The target is a DUF1364 domain-containing protein from Ralstonia mannitolilytica: MTYRDRKLLSVIHELPCMNCGIHGMTQAAHRNEGKGMGIKTSDALVAALCVDCHRELDSGKNWLREERRDFWNRMYVKTMQQLIERGLIEVAK

The starting binder is a minibinder of 81 residues: QSEEDKEDQKLLAYQFKEMGEDWLERRKKRRERRKKNGTTSEKEDRIDEEFLSSYQKVMSVFAKKNGNPDALEAFLARVKQ

Predicted complex (target, then binder):
Amino acid sequence: MTYRDRKLLSVIHELPCMNCGIHGMTQAAHRNEGKGMGIKTSDALVAALCVDCHRELDSGKNWLREERRDFWNRMYVKTMQQLIERGLIEVAK
Amino acid sequence: QSEEDKEDQKLLAYQFKEMGEDWLERRKKRRERRKKNGTTSEKEDRIDEEFLSSYQKVMSVFAKKNGNPDALEAFLARVKQ
């Protein structure tokens, strides 16, 4: 883990859940990839989700693989937007 | 910075770009399916609007940092197709 990655994980908990908007229970949900790259390759690839939404993503029985991927992608870009707008991260080239 | 940090940053940029391309293709397929079937979906439209709203704001920052300020306009033009 890099110093910046630890800062990122620490600030994720300050965000509301990108799915349901609840504060106070937000976790870092890492991307779950089965192909092309190592799974959980970086703490920088995280979505801010509450405990319940994170659990549904990880173990939801009614999700197609594509639906799970689309949901995580949407949560990720919302997370990135919030981090940038709040000045919590800077985008590297 | 460690080699892992440099690889993570490259992976992040690559992943973000690929995510946009994948979303464009899937959105195009959803819209074509609905047109063929004569249906509409407010839920799918709302989901796509939510993604686009956040994606374009982040993309604007990436495009500016990478010296490619026209990338956002090009992406948005493809969304309107």

The site is a helical stretch of the target, roughly E66 to E85, together with loops near both ends of its chain. It mixes charged side chains such as R69, D70 and R74 with hydrophobic ones such as V77, M80 and I84, and the binder lays two helices across it. Nothing here has been tested at the bench: the structures and all effects on binding are a model's predictions. We compare each mutant with the template, the best design so far, and keep its mutations only if it improves on that template.

We begin in the binder's second helix with F51W, which is predicted to bind far worse. The phenylalanine rests against the target's N73, R74 and V77, whereas tryptophan keeps R74 and V77 but loses N73. The larger ring probably fits this spot poorly, and a new hydrogen bond from binder R26 to the target backbone at E66 does not compensate.

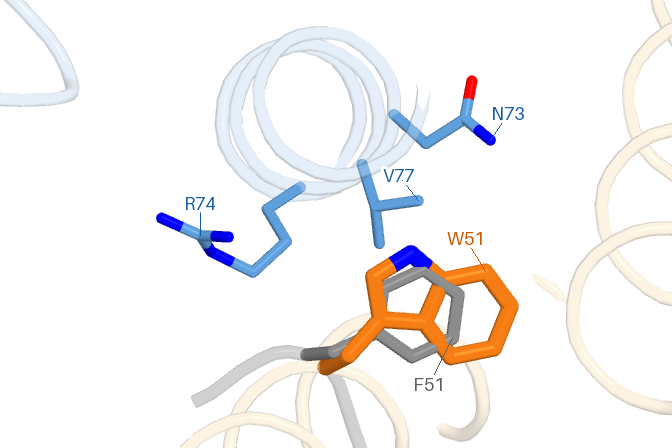
F51W beside target N73, R74 and V77, with the old side chain in gray, the new one in orange and the target's residues in blue. In every panel, a dashed line is a polar contact in that particular model; only those that persist from model to model count as bonds in the text.

Next door, E50Y gives a poorer predicted binder. The glutamate only grazes target R74, and the tyrosine only grazes target K78. Elsewhere some contacts form, but binder R26 loses its salt bridge to D70, and binder I47 and S54 slip off R74 and V77. Trading an acid for a bulky ring beside two positive charges may unsettle the pose.

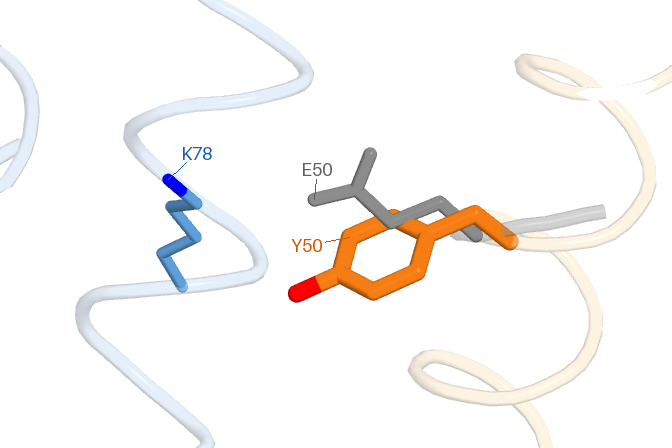
E50Y near target K78, with the old binder overlaid on the new pose.

In the first helix, D8L is more likely to bind, by the model. The aspartate has no lasting contact, while the leucine nestles against the target's Y3, L8 and A44. Binder E4 and E7 also engage Y3. A charged group is costly to bury in such a hydrophobic patch, so leucine plausibly suits it better. This mutant becomes the template.

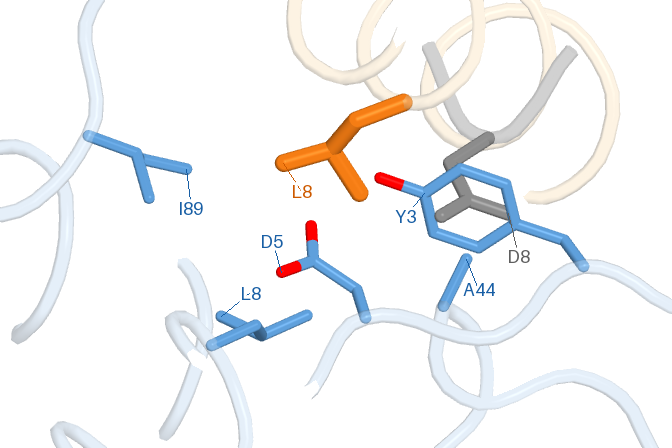
D8L among target Y3, D5, L8, A44 and I89, with the old binder overlaid on the new pose.

R33K leaves predicted affinity about where it is. Neither side chain holds on to the target and the charge is conserved, so the interface has little to notice.

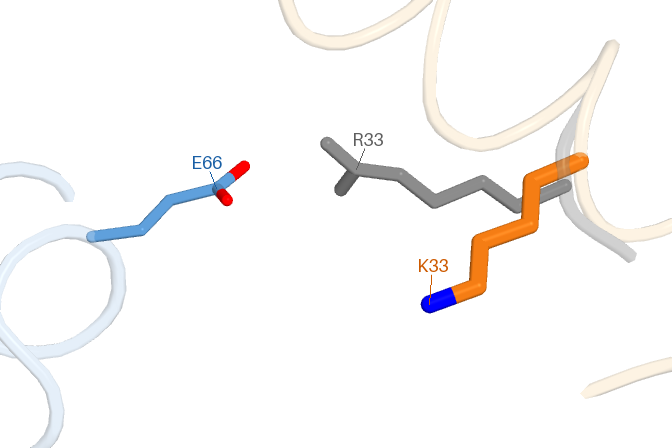
R33K shown with target E66.

With E7L, the mutant is about as likely to bind as the template, by the model. Leucine leans on target Y3 just as glutamate does, although binder E4 loses its backbone hydrogen bond to that tyrosine. This contact seems to need only a stretch of carbon chain, which both residues supply.

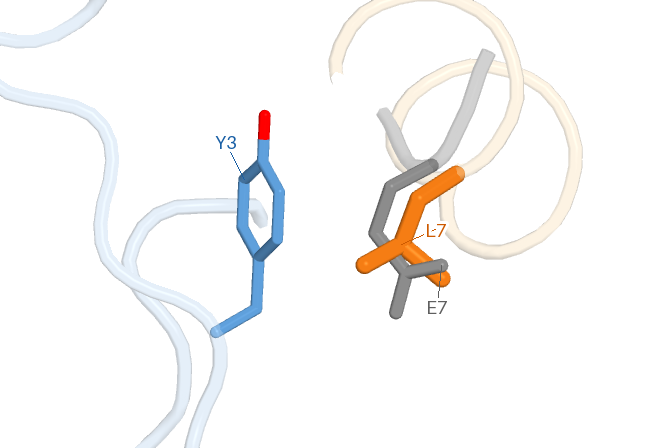
E7L beside target Y3.

Now two mutations together, D22Q and W23F, and predicted affinity is higher. Binder D22 forms a salt bridge with target R69; the longer glutamine lies against R69 and hydrogen-bonds to N73. Position 23 makes no stable target contact with either ring. Further along, binder L11, F16 and M19 pick up the target's L45, Y76 and V77 respectively, while some contacts with Y3 and A44 fade. The helix seems to seat differently, though we cannot say which mutation is responsible. Both enter the template.

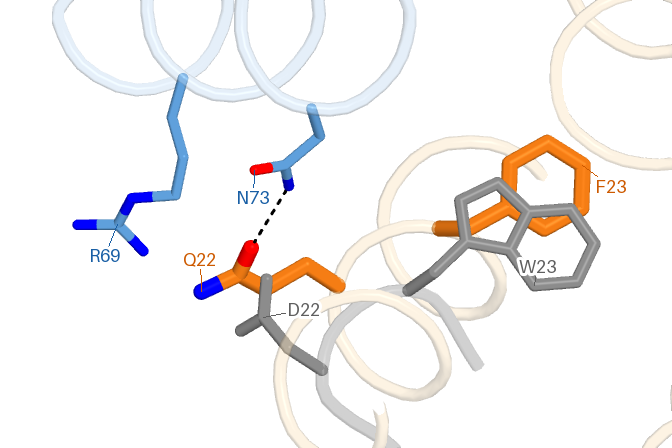
D22Q and W23F with target R69 and N73.

The pair R26Q and K57R is predicted to bind about equally well. Binder R26 gives up salt bridges to the target's E66 and D70, leaving glutamine with a hydrogen bond to E66. At position 57, arginine keeps the lysine's contact with target Q81 and adds a salt bridge to E85. A loss and a gain may cancel, or neither may matter much.

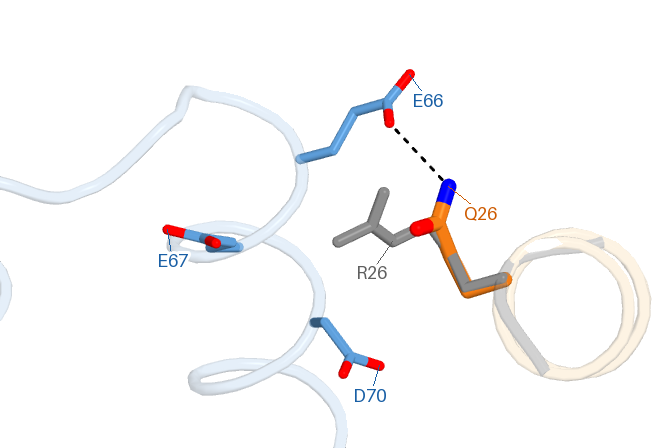
R26Q with target E66, E67 and D70.

Combine R30E with V61I, and predicted affinity is much lower. Reversing the charge at binder position 30 breaks a salt bridge to target D70. Binder V61 touches both I84 and V91 of the target, but isoleucine retains only V91. The first helix also loses its hold on the target's R31, L45 and V77. An acid near D70 is a reasonable suspect, but the two mutations share the result.

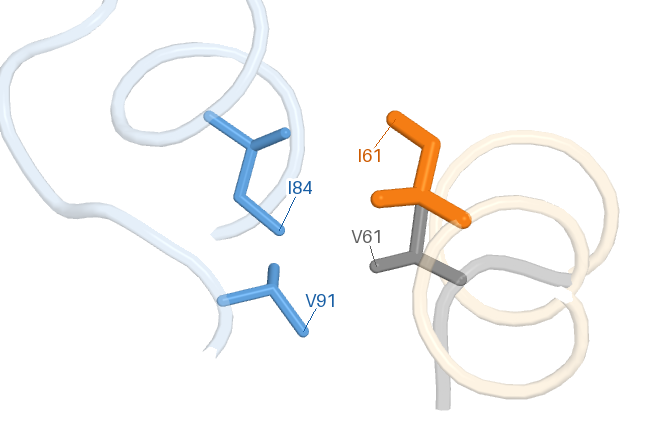
V61I beside target I84 and V91.

Q15E is less likely to bind, by the model. The glutamine's hydrogen bond to target R31 becomes a salt bridge, and the contact with L45 remains. However, binder L11, F16 and M19 lose their contacts with L45, Y76 and V77. A charge beside this hydrophobic surface may cost more in lost hydration and packing than the salt bridge returns.

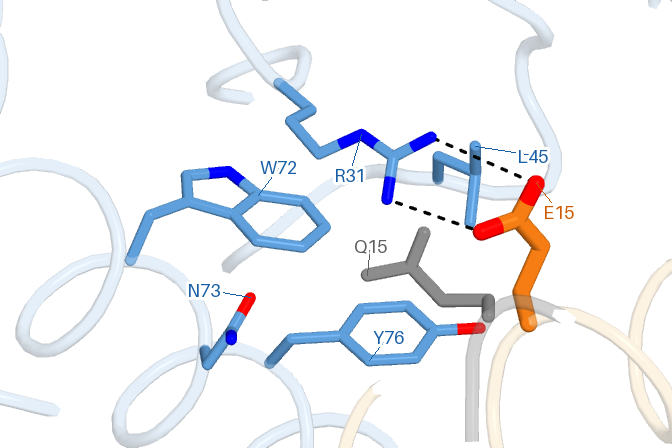
Q15E among target R31, L45, W72, N73 and Y76.

E50D together with V61F makes no real difference to predicted binding. In this template, binder E50 forms salt bridges with the target's R74 and K78, and the shorter aspartate keeps both. Phenylalanine at 61 holds target I84 but lets go of V91. Recalling the tyrosine at 50, we can infer that charge matters more there than length.

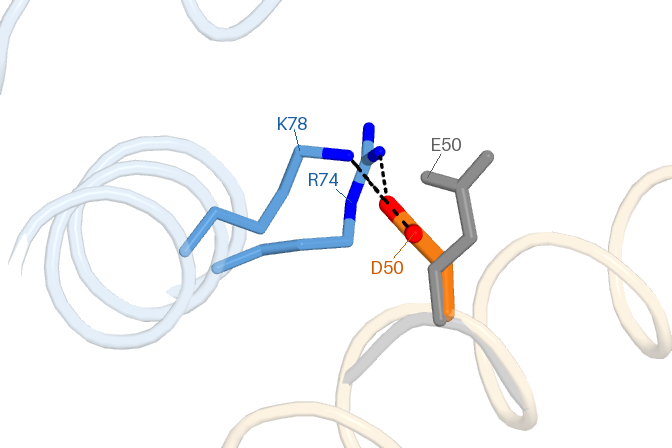
E50D with target R74 and K78.

Back in the first helix, M19I is predicted to bind worse. Methionine spans the target's N73, Y76 and V77, and isoleucine falls short of V77. Binder F51 also loses N73, and binder E50 its salt bridge to K78. Both side chains are hydrophobic, so shape is the likely issue: a long, flexible chain can go where a short, branched one cannot.

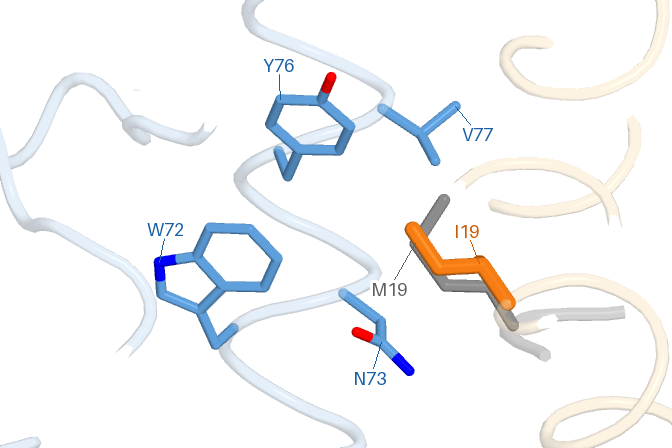
M19I among target W72, N73, Y76 and V77.

For L8V with L11I, predicted affinity is lower. In the template, binder L8 rests on target Y3 and binder L11 on target L45. Their replacements merely brush A44 and L45. Both branch close to the backbone, which suits a helix less well than leucine, and valine is also shorter. Either could account for the drop.

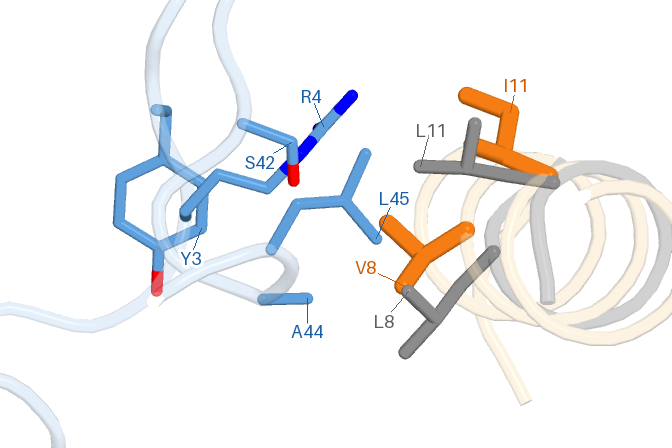
L8V and L11I with target Y3, R4, S42, A44 and L45.

Q9S yields a better predicted binder. The glutamine has no persistent contact in this template, but serine sits against target A92 and hydrogen-bonds to its backbone. Binder Q1 also reaches A92, and binder E7 and L8 regain Y3 and A44, although L11 leaves L45. A small polar side chain probably lets the helix settle close to the target's tail. S9 joins the template.

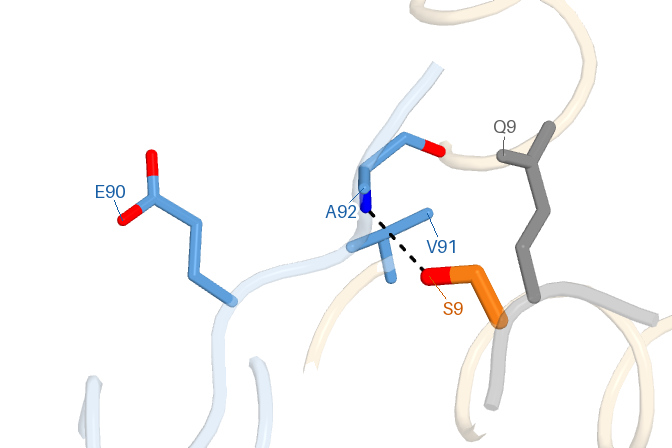
Q9S beside target E90, V91 and A92, with the old binder overlaid on the new pose.

By the model, R26E with K65H is less likely to bind. Binder R26 pairs with the target's E66 and D70, despite having R69 nearby. Glutamate does the reverse, pairing with R69 while facing both acids. Histidine at 65 keeps the lysine's contact with target V91, and contacts shift around the binder's N-terminus. Repulsion at 26 would fit the earlier tolerance of neutral glutamine, though that mutation is not tested alone.

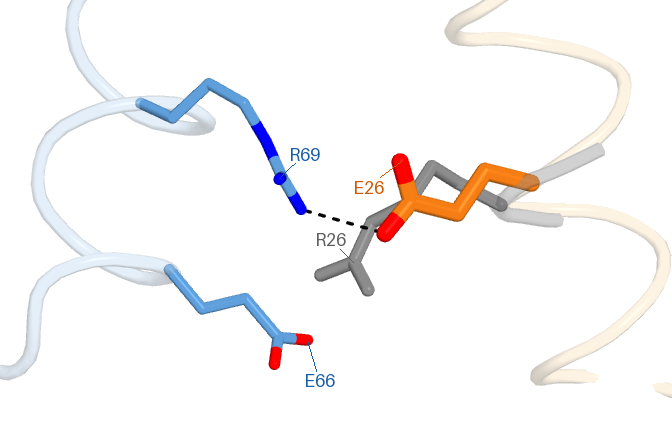
R26E with target E66 and R69, the old binder overlaid on the new pose.

We return to position 9 with S9A, and predicted affinity is lower. Without the hydroxyl, both the hydrogen bond and the packing against target A92 disappear. So do the contacts of binder Q1 with A92, E7 with Y3 and L8 with A44. Small size is apparently not enough; the hydroxyl seems to anchor this end of the helix.

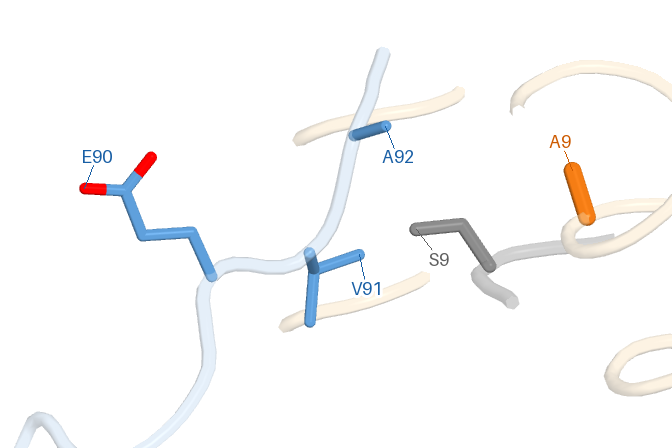
S9A beside target E90, V91 and A92.

E7L paired with Q22E is neither a better nor a poorer predicted binder. Position 7 again touches target Y3 either way. Glutamate at 22 keeps the hydrogen bond to target N73 and adds a salt bridge to R69, but brings its charge close to D70. Binder Q15 and E18 also lose their bonds to target R31. Since glutamine and glutamate both reach N73, length may count for more than charge here.

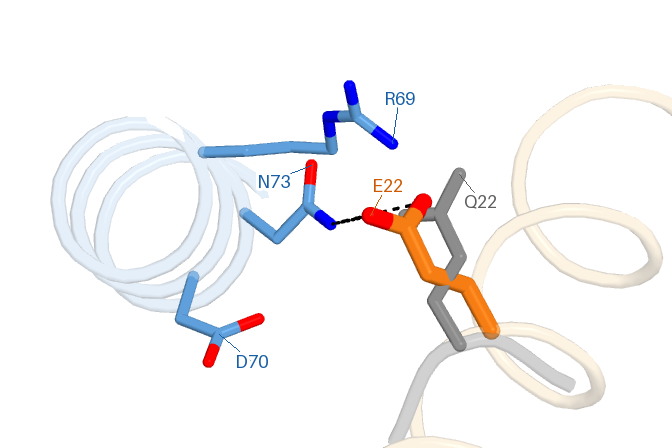
Q22E with target R69, D70 and N73.

Near the binder's N-terminus, E4L is predicted to bind worse. Glutamate scarcely meets target Y3, and the leucine mutant hydrogen-bonds to it through the backbone, with no packing from the new side chain. Binder Q1, E18 and Y55 lose contacts with A92, R31 and V77. The local contacts do not explain these scattered losses.

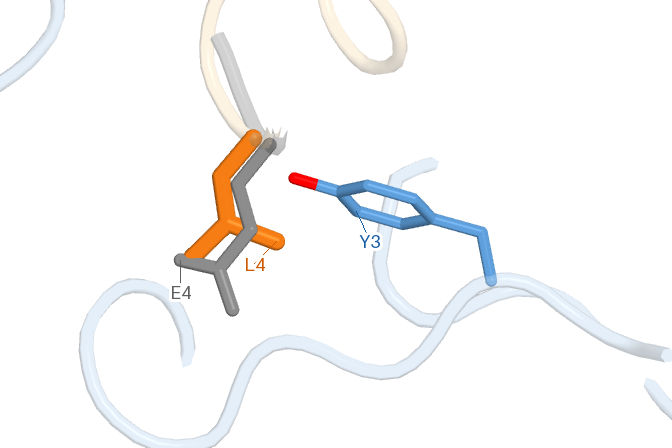
E4L beside target Y3.

L11V leaves predicted affinity essentially unchanged. Leucine touches the target's Y3 and A44, while valine touches A44 and L45, and binder K65 gains a salt bridge to target E90. This tolerance hints that L8V is the costlier half of the earlier pair, though both the template and the residue at 11 differ.

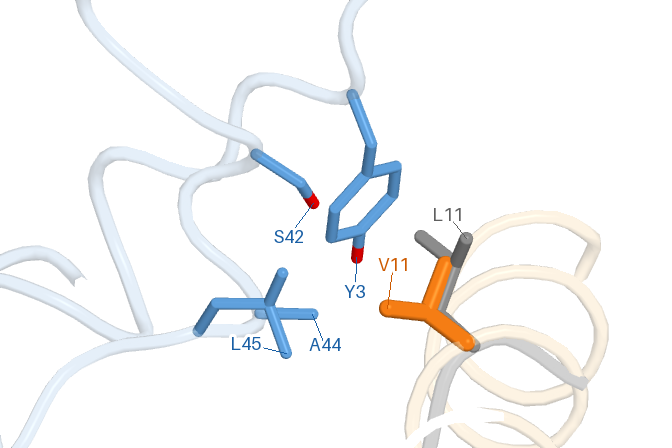
L11V among target Y3, S42, A44 and L45.

The best design overall carries D8L, Q9S, D22Q and W23F. It is predicted to bind far better than the starting binder, and the model is confident of its interface.

Here is its sequence: QSEEDKELSKLLAYQFKEMGEQFLERRKKRRERRKKNGTTSEKEDRIDEEFLSSYQKVMSVFAKKNGNPDALEAFLARVKQ

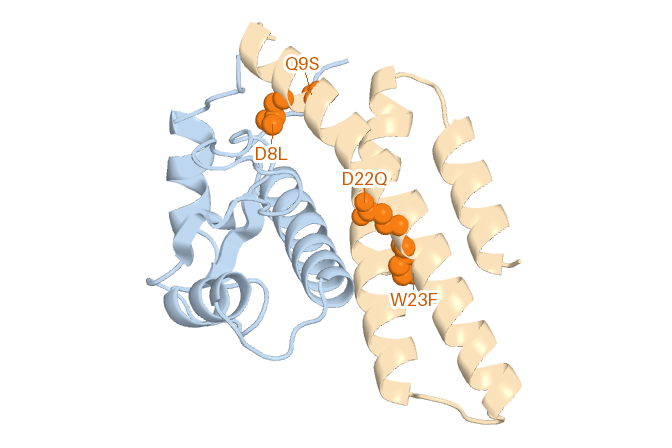
The whole final complex, with the target in pale blue, the binder in pale orange and the side chains that differ from the start as orange spheres.

So what does this target want? The predictions favor a hydrophobic center, where binder F16, M19, F51, Y55 and V58 cover the target's Y76, V77, M80 and I84, with V61 and F62 extending to V91. Shape counts: methionine is preferred to isoleucine at 19, and phenylalanine to tryptophan at 51. At the start of the first helix, they favor leucine at 8 for the patch around target Y3 and A44, and serine at 9 for the backbone of A92.

Around that center, the predictions favor binder side chains matched to their polar neighbors: neutral glutamine at 15 by target R31, glutamine or glutamate at 22 to reach N73, and an acid at 50 for R74 and K78. The arginines at 26 and 30 complement the target's E66 and D70, and acids there look best avoided, though that evidence comes from double mutants. Binder positions 7, 11 and 33 tolerate some change, but leucine at 4 and tyrosine at 50 are disfavored. Above all, the predictions caution against buying a salt bridge at the expense of the packing around it.